Interviewer: The target is an ATPase from Flavobacteriales, or possibly one domain of it.

Target sequence: MQRYSFGNGYKYRHLYMFEKQKVVFTGAPASGKTTLLNSVNHAEISCFDEVSRAVISALQAKGSRRPFLENPLAFSEALFEQRLHDYFEETTTPVQLYDRGIHDVVAYLNELGADMPCGMESDCKNFTYDKVFIFPPWEAIFKQDKERIEKFNESIKLHRALVETYTAFGMECIEVPRVSVVKRLTFILENL

Starting minibinder sequence: MKIQYSKDMPLKERIAVGVLFDVTVKEIVEVVGDTPENRERASKLVASLYNESSSIKEWVDKMDAVDEGATPESIYEEMEKADRKQ

A model of the two together, with the target as the first chain:
């Protein structure tokens, strides 16, 4: 019996009783993920913004000019630490929405062929998300130039790596259809 | 001017309606310009579509029809229709 139950045993309107949901938006670049996440604003949803810029800024303040080119492993560890911090952030809302998860770091390191830092894999096994929405790459979003084909192919590889990584840690990736903004949000909200 | 929720609407549905309302208003004002006046008119349009709908699915279809391929002219036409329905 929950602390706020009364009268009829439990009124299923105890909103905080259907466990808080940790929801990840993930995907390769140029997938429309960030645009859609930035559109979400609701009192019952806590949004955790993309952290790579904050990590880059912090490392640049310490004297690094291009942090992930200079030391990709250290950059990845800093990203992982910040995303794990956000994972444990206390909120009062029933939904926590993350722009990428700790598992994205593992997918990236695997694509680099890098050695996995000790403890990162254990953390990914212990700390999972309840819903993972993956945004597939859109060829139509990429600009028309020589780099477009290379970037699109890189996006396909990263997409596959993300699916493989989340799946290996026991999470299903729910693929977001390539449709309008309103319809993408409807799909996501129906699958919460 | 704002959507009024049914008192027995589940939290999950209230979240969905609120998010879709805000996003659709944002999509509309990107077309006609994001001013306080246009936000108010866009809000009235989206609320009008909600009031004409018998389900969230029907509302989504109507909002998507307004948003897809929208021009300032097509949005102003929809806004004028909504003004007459108040």
């Amino acid at each position: 019996m929950q602390r706020y139950s009364f009268g009829n045993g439990y009124k299923y309107r105890h909103l905080y009783m259907f466990e808080k949901q940790k929801v990840v938006f993930t995907g390769a670049p140029a997938s429309g993920k960030t645009t859609l996440l930035n559109s979400v604003n609701h009192a019952e949803i806590s949004c955790f913004d993309e952290v790579s810029r904050a990590v880059i800024s912090a490392l640049q303040a310490k004297g690094s000019r291009r942090p992930f080119l200079e030391n990709p492993l250290a950059f990845s560890e800093a990203l992982f630490e910040q995303r794990l911090h956000d994972y444990f952030e206390e909120t009062t809302t029933p939904v926590q929405l993350y722009d990428r998860g700790i598992h994205d770091v593992v997918a990236y390191l695997n694509e680099l062929g890098a050695d996995m830092p000790c403890g990162m894999e254990s953390d990914c096994k212990n700390f999972t998300y309840d819903k993972v929405f993956i945004f597939p790459p859109w060829e139509a979003i990429f600009k028309q130039d020589k780099e477009r084909i290379e970037k699109f192919n890189e996006s396909i590889k990263l997409h596959r790596a993300l699916v493989e990584t989340y799946t290996a840690f026991g999470m299903e990736c729910i693929e977001v259809p390539r449709v309008s903004v309103v319809k993408r949000l409807t799909f996501i909200l129906e699958n919460l | 001017m704002k959507i009024q929720y049914s008192k027995d609407m589940p939290l999950k549905e209230r979240i969905a309606v609120g998010v879709l309302f805000d996003v659709t208003v944002k999509e509309i004002v990107e077309v006609v310009g994001d001013t306080p006046e246009n936000r108010e008119r866009a809000s009235k349009l989206v609320a009008s579509l909600y009031n004409e709908s018998s389900s969230i699915k029907e509302w989504v279809d109507k909002m998507d029809a307004v948003d897809e391929g929208a021009t300032p002219e097509s949005i102003y036409e929809e806004m004028e229709k909504a003004d007459r329905k108040q």

Designer: All the structures and binding effects we discuss come from computation, and none is a laboratory measurement.

Interviewer: The first candidate carries D22N, in the binder's first helix. What does it do?

Designer: D22 only grazes the target's N41, and the mutant is predicted to bind more weakly. N22 forms a hydrogen bond to the N41 backbone, but the binder shifts, its K12 meeting the target's F18 and its L11 leaving the target's E44. That rearrangement may cost more than the bond gains.

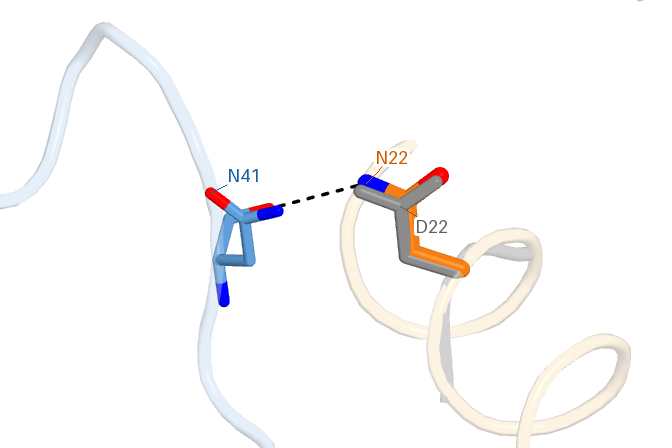
D22N beside the target's N41, with the old side chain in gray, the new one in orange and target residues in blue. Throughout, dashed lines are the polar contacts of just the one model drawn; the text follows the consensus of the predictions, so the two can differ.

Interviewer: What about V19L, in the same helix?

Designer: V19 rests against the target's H42 and L189. The predicted effect is strongly negative, and the model cannot place the mutant reliably. Leucine is also hydrophobic but reaches farther, so I suspect it lacks room.

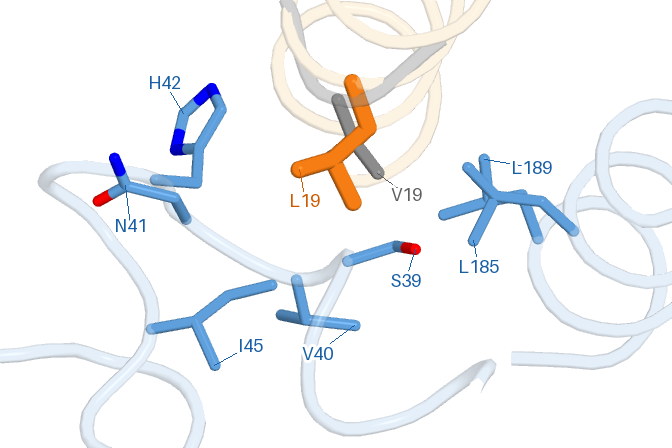
V19L among target residues including H42, I45, L185 and L189.

Interviewer: R14G removes a side chain from the first helix. What follows?

Designer: R14 has only marginal contact with the target's H42. Even so, the mutation is predicted to be deleterious, leaving the binding position uncertain. So little contact hardly explains that, though glycine's flexibility may destabilize the helix.

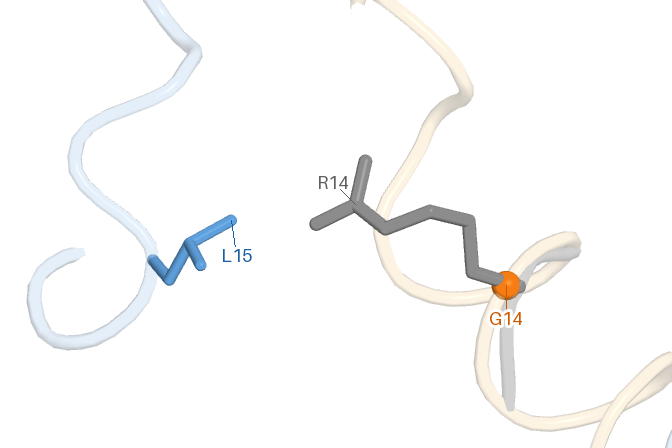
R14G overlaid on the baseline's pose, with the target's L15.

Interviewer: And L20F, farther along that helix?

Designer: L20 lies against L185 and L189, on a target helix. With phenylalanine, the binder is predicted to bind far more weakly, and no dependable arrangement emerges. A broad, rigid ring probably fits this surface less well than leucine's branched tip.

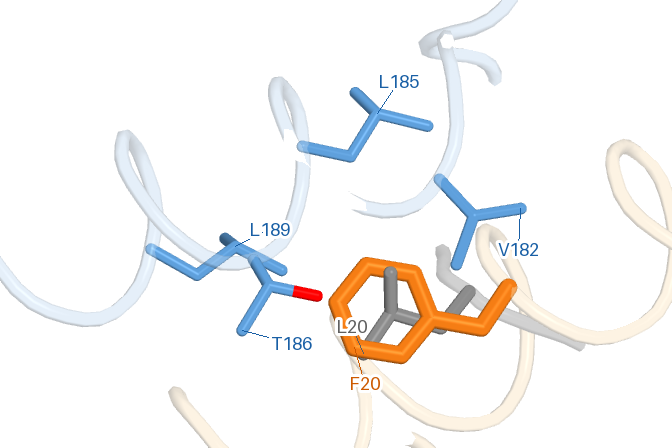
L20F with the target's V182, L185, T186 and L189.

Interviewer: How does L11I fare, near the start of the first helix?

Designer: L11 contacts the target's loop residues E44 and P94. The predicted effect is negative. I11 keeps E44 but trades P94 for the target's F18. Elsewhere, the binder's V19 gains the target's L185, while its E27 loses the target's V181. Branching nearer the backbone may alter how the helix sits.

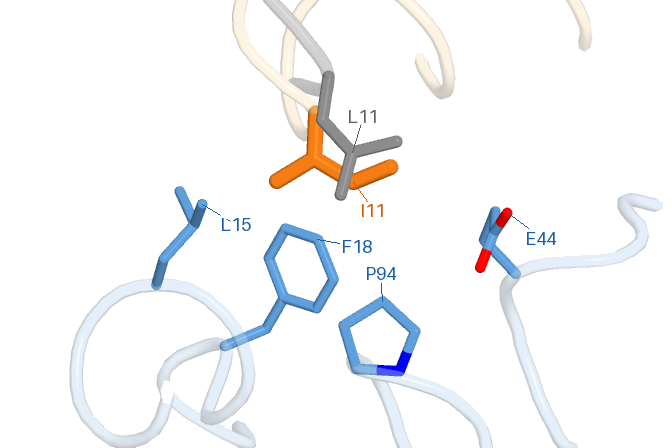
L11I with the target's L15, F18, E44 and P94.

Interviewer: What happens with E27D, toward the other end of that helix?

Designer: E27 leans on the target's V181. Aspartate is predicted to be strongly deleterious, and the complex has no well-defined pose. It keeps the charge on a shorter stem, perhaps leaving too little hydrocarbon to lay against the valine.

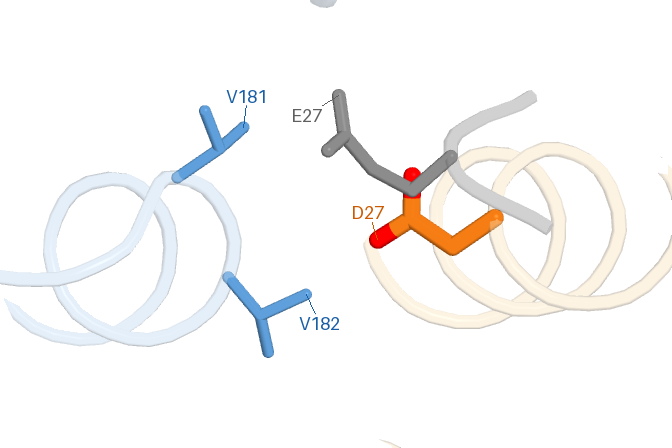
E27D near the target's V181 and V182.

Interviewer: Suppose the binder takes L20K.

Designer: That replaces the leucine touching the target's L185 and L189. This candidate is predicted to bind much more weakly, with no trustworthy placement. Burying a charge against hydrophobic side chains is a likely cost.

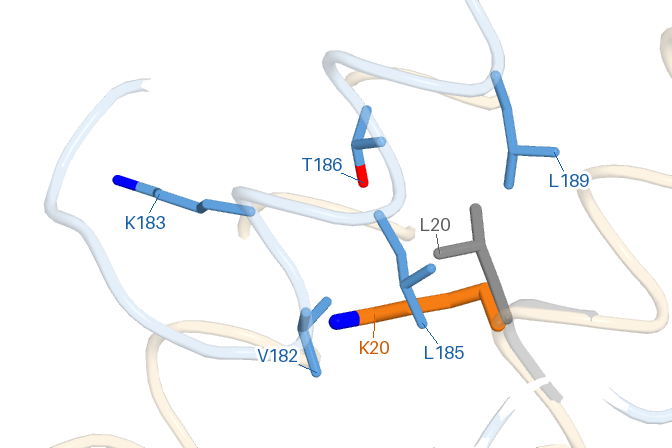
L20K overlaid on the baseline's pose, with the target's V182, K183, L185, T186 and L189.

Interviewer: What does E27Q do?

Designer: Again we start from the glutamate against the target's V181. The mutation is predicted to be beneficial, and it joins the baseline. Q27 only brushes the target's V181 and V182. The binder's V60 picks up V182, while its L11 lets go of the target's E44. Glutamine keeps the length without the charge, which may suit these nonpolar neighbors.

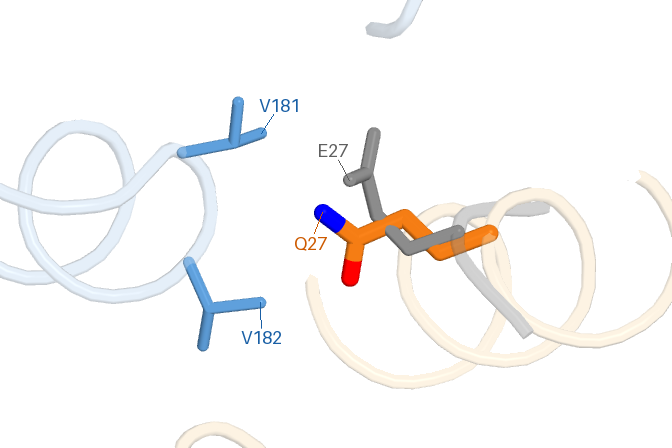
E27Q alongside the target's V181 and V182.

Interviewer: With Q27 in place, what about L11K?

Designer: In this baseline, L11 has no consistent partner on the target. Lysine is predicted to be neutral, so leucine stays. K11 does form a salt bridge with the target's E44, but such a pair, if exposed to water, often adds little.

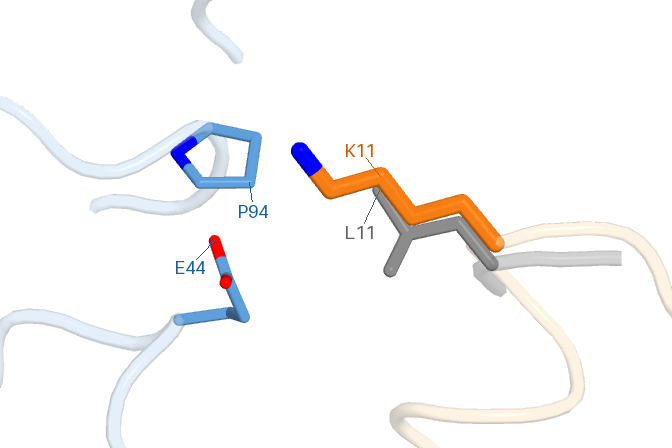
L11K with the target's E44 and P94.

Interviewer: The next candidate has I15M, also in the first helix.

Designer: I15 sits against the target's H42, E44 and I45. Methionine is predicted to bind more tightly and is carried forward. M15 keeps H42 and I45, loosens from E44 and reaches V95, on a target strand. The binder's L11 also settles against the target's F18 and E44. A longer, flexible side chain seems to reach more of this hydrophobic patch.

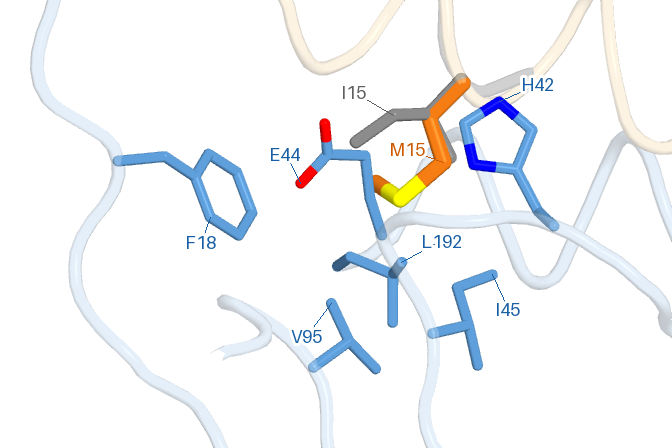
I15M among target residues including H42, E44, I45 and V95.

Interviewer: How about V19W?

Designer: V19 is still nestled against the target's H42 and L189. Tryptophan has a large negative predicted effect, and the model finds no convincing way to seat the binder. Together with the leucine result, this suggests a space too tight for much more than valine.

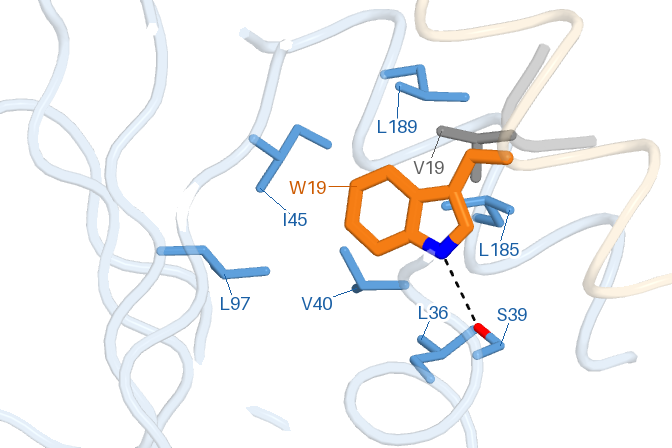
V19W among target residues including S39, I45, L185 and L189.

Interviewer: And A16I, right beside the methionine?

Designer: A16 touches the target's L189. The predicted effect is positive, so the baseline now holds Q27, M15 and I16. The isoleucine covers both L189 and E190 on the target, although the binder's L11 loses the target's F18. It probably fills space that alanine leaves empty.

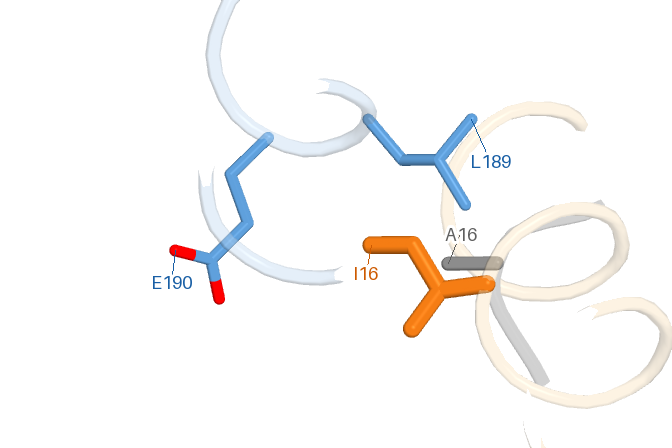
A16I with the target's L189 and E190.

Interviewer: What comes of Q27H?

Designer: Q27 makes glancing contact with the target's V181 and V182. The histidine candidate is predicted to bind more weakly. H27 actually rests more firmly on V181, so contacts alone don't explain it. A ring may adapt less easily than glutamine.

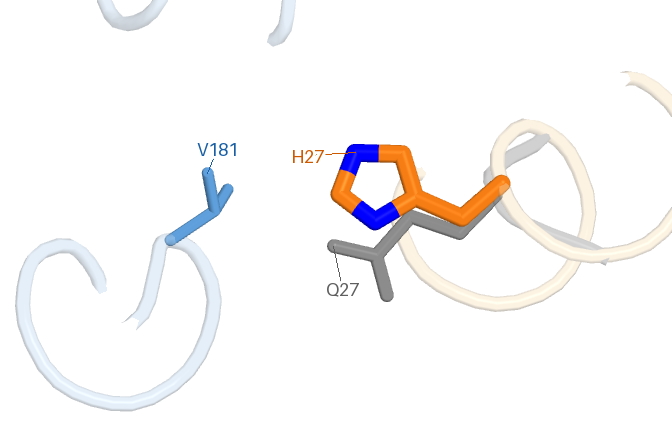
Q27H near the target's V181, with the earlier binder overlaid on the new pose.

Interviewer: Where does L20M leave things?

Designer: In the current baseline, L20 sits on the target's V182. Methionine is predicted to be highly deleterious. M20 keeps V182 and adds the target's L185, so the contacts give no clear reason. With phenylalanine and lysine also disfavored, I infer that leucine's particular shape matters.

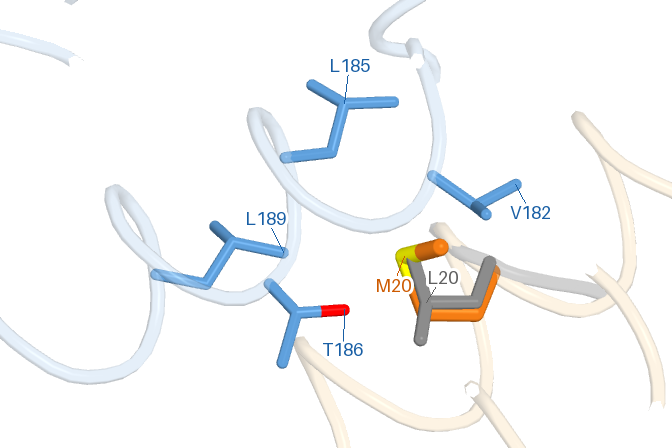
L20M with the target's V182, L185, T186 and L189.

Interviewer: What about V23L, a helical turn farther on?

Designer: V23 lies against the target's S39 and L185. The predicted effect is negative. L23 contacts the target's V181 and V182 instead, and the whole binder moves. Its L20 loses V182, while its L11 and D22 meet the target's F18 and N41, respectively. The longer side chain may push the helix out of its preferred position.

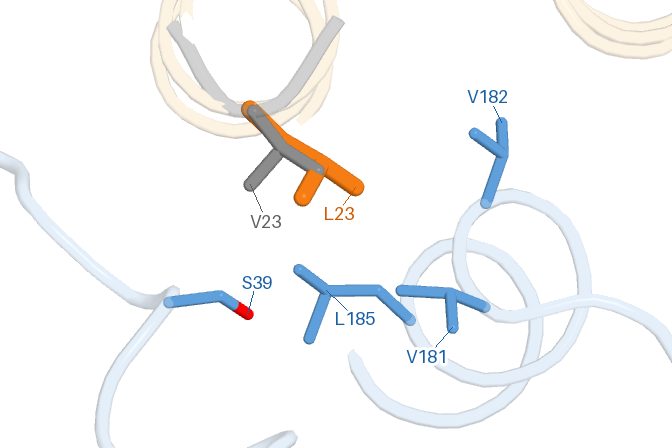
V23L with the target's S39, V181, V182 and L185.

Interviewer: How does D22N behave on this baseline?

Designer: Here D22 skims the target's S39 and N41. Predicted binding is essentially unchanged, and aspartate stays. N22 again forms a hydrogen bond to the N41 backbone, this time without the binder shifting. That may be why the earlier penalty disappears, but the bond brings no evident benefit.

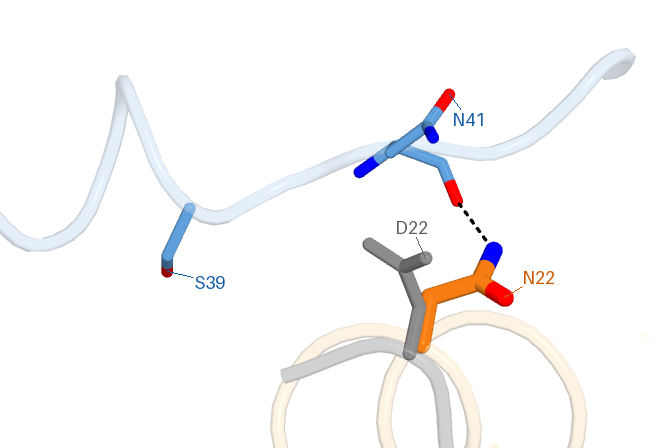
D22N beside the target's S39 and N41.

Interviewer: Over in the binder's third helix, what does V60H do?

Designer: V60 presses against the target's V182 and K183. This candidate is predicted to bind far more weakly. H60 keeps those neighbors, but the binder loses D61's salt bridge to the target's K183 and D64's hydrogen bond to the target's S180. The bulkier ring probably holds these polar partners apart.

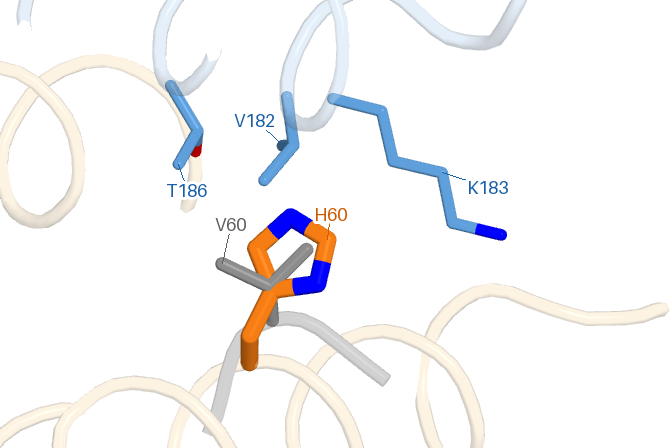
V60H with the target's V182, K183 and T186.

Interviewer: And Q27W?

Designer: It replaces the glutamine that lightly touches the target's V181 and V182. Tryptophan is predicted to be strongly deleterious. W27 finds no lasting contact, and the binder's L20 loses V182, although its L11 gains the target's F18. The large ring seems to disturb nearby packing without finding a place of its own.

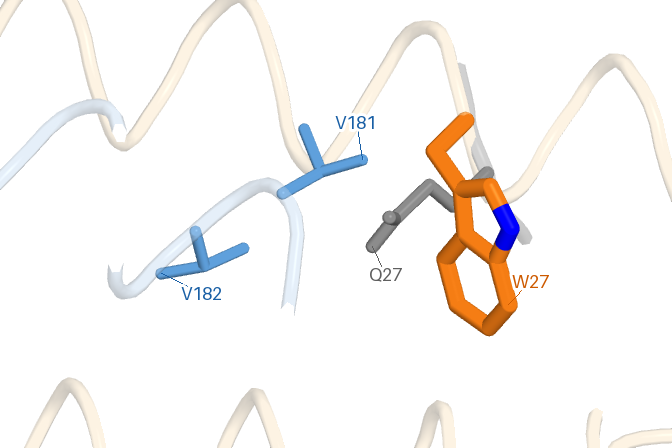
Q27W near the target's V181 and V182.

Interviewer: Which design comes out best overall?

Designer: The one combining I15M, A16I and E27Q. It is predicted to bind much more tightly than the starting design, and its interface is modelled with confidence.

Final sequence: MKIQYSKDMPLKERMIVGVLFDVTVKQIVEVVGDTPENRERASKLVASLYNESSSIKEWVDKMDAVDEGATPESIYEEMEKADRKQ

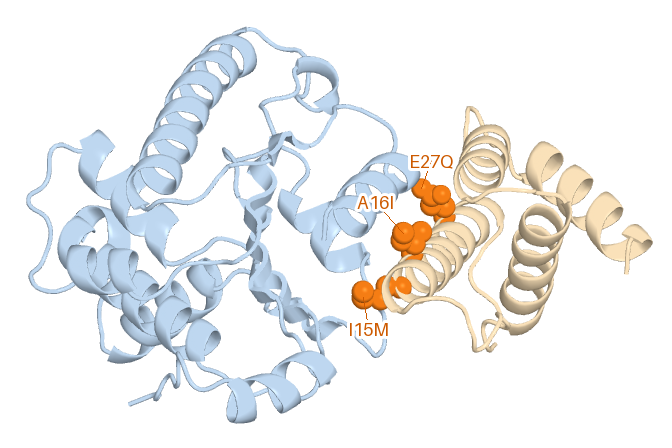
The final complex, with the target in pale blue, the binder in pale orange and the side chains that differ from the start as orange spheres.

Interviewer: So what does this target want from a binder?

Designer: The predictions favor a closely fitted hydrophobic face on the binder's first helix. There is room for flexible methionine at 15, reaching the target's I45 and V95, and for isoleucine at 16, over the target's L189 and E190. They favor small valines at 19, against the target's H42 and L189, and at 23, against its S39 and L185, with leucine at 20 on its V182.

Toward the ends of that helix, position 11 accepts leucine or lysine near the target's E44, and position 27 does best with uncharged glutamine, despite making little contact. The binder's K12 hydrogen-bonds to the target's backbone at E190 and L192, and the backbone of its R14 bonds to the target's H42. On the third helix, compact V60 appears to let D61 and D64 pair with the target's K183, and D64 with its S180, though those aspartates are never varied.

The predictions argue against enlarging the binder's 19, 23 or 60, replacing its L20, and using isoleucine at 11, glycine at 14, or aspartate or a ring at 27. An added hydrogen bond or salt bridge alone brings no predicted gain here. The gains seem to come from filling spare hydrophobic space and removing a charge beside a nonpolar surface.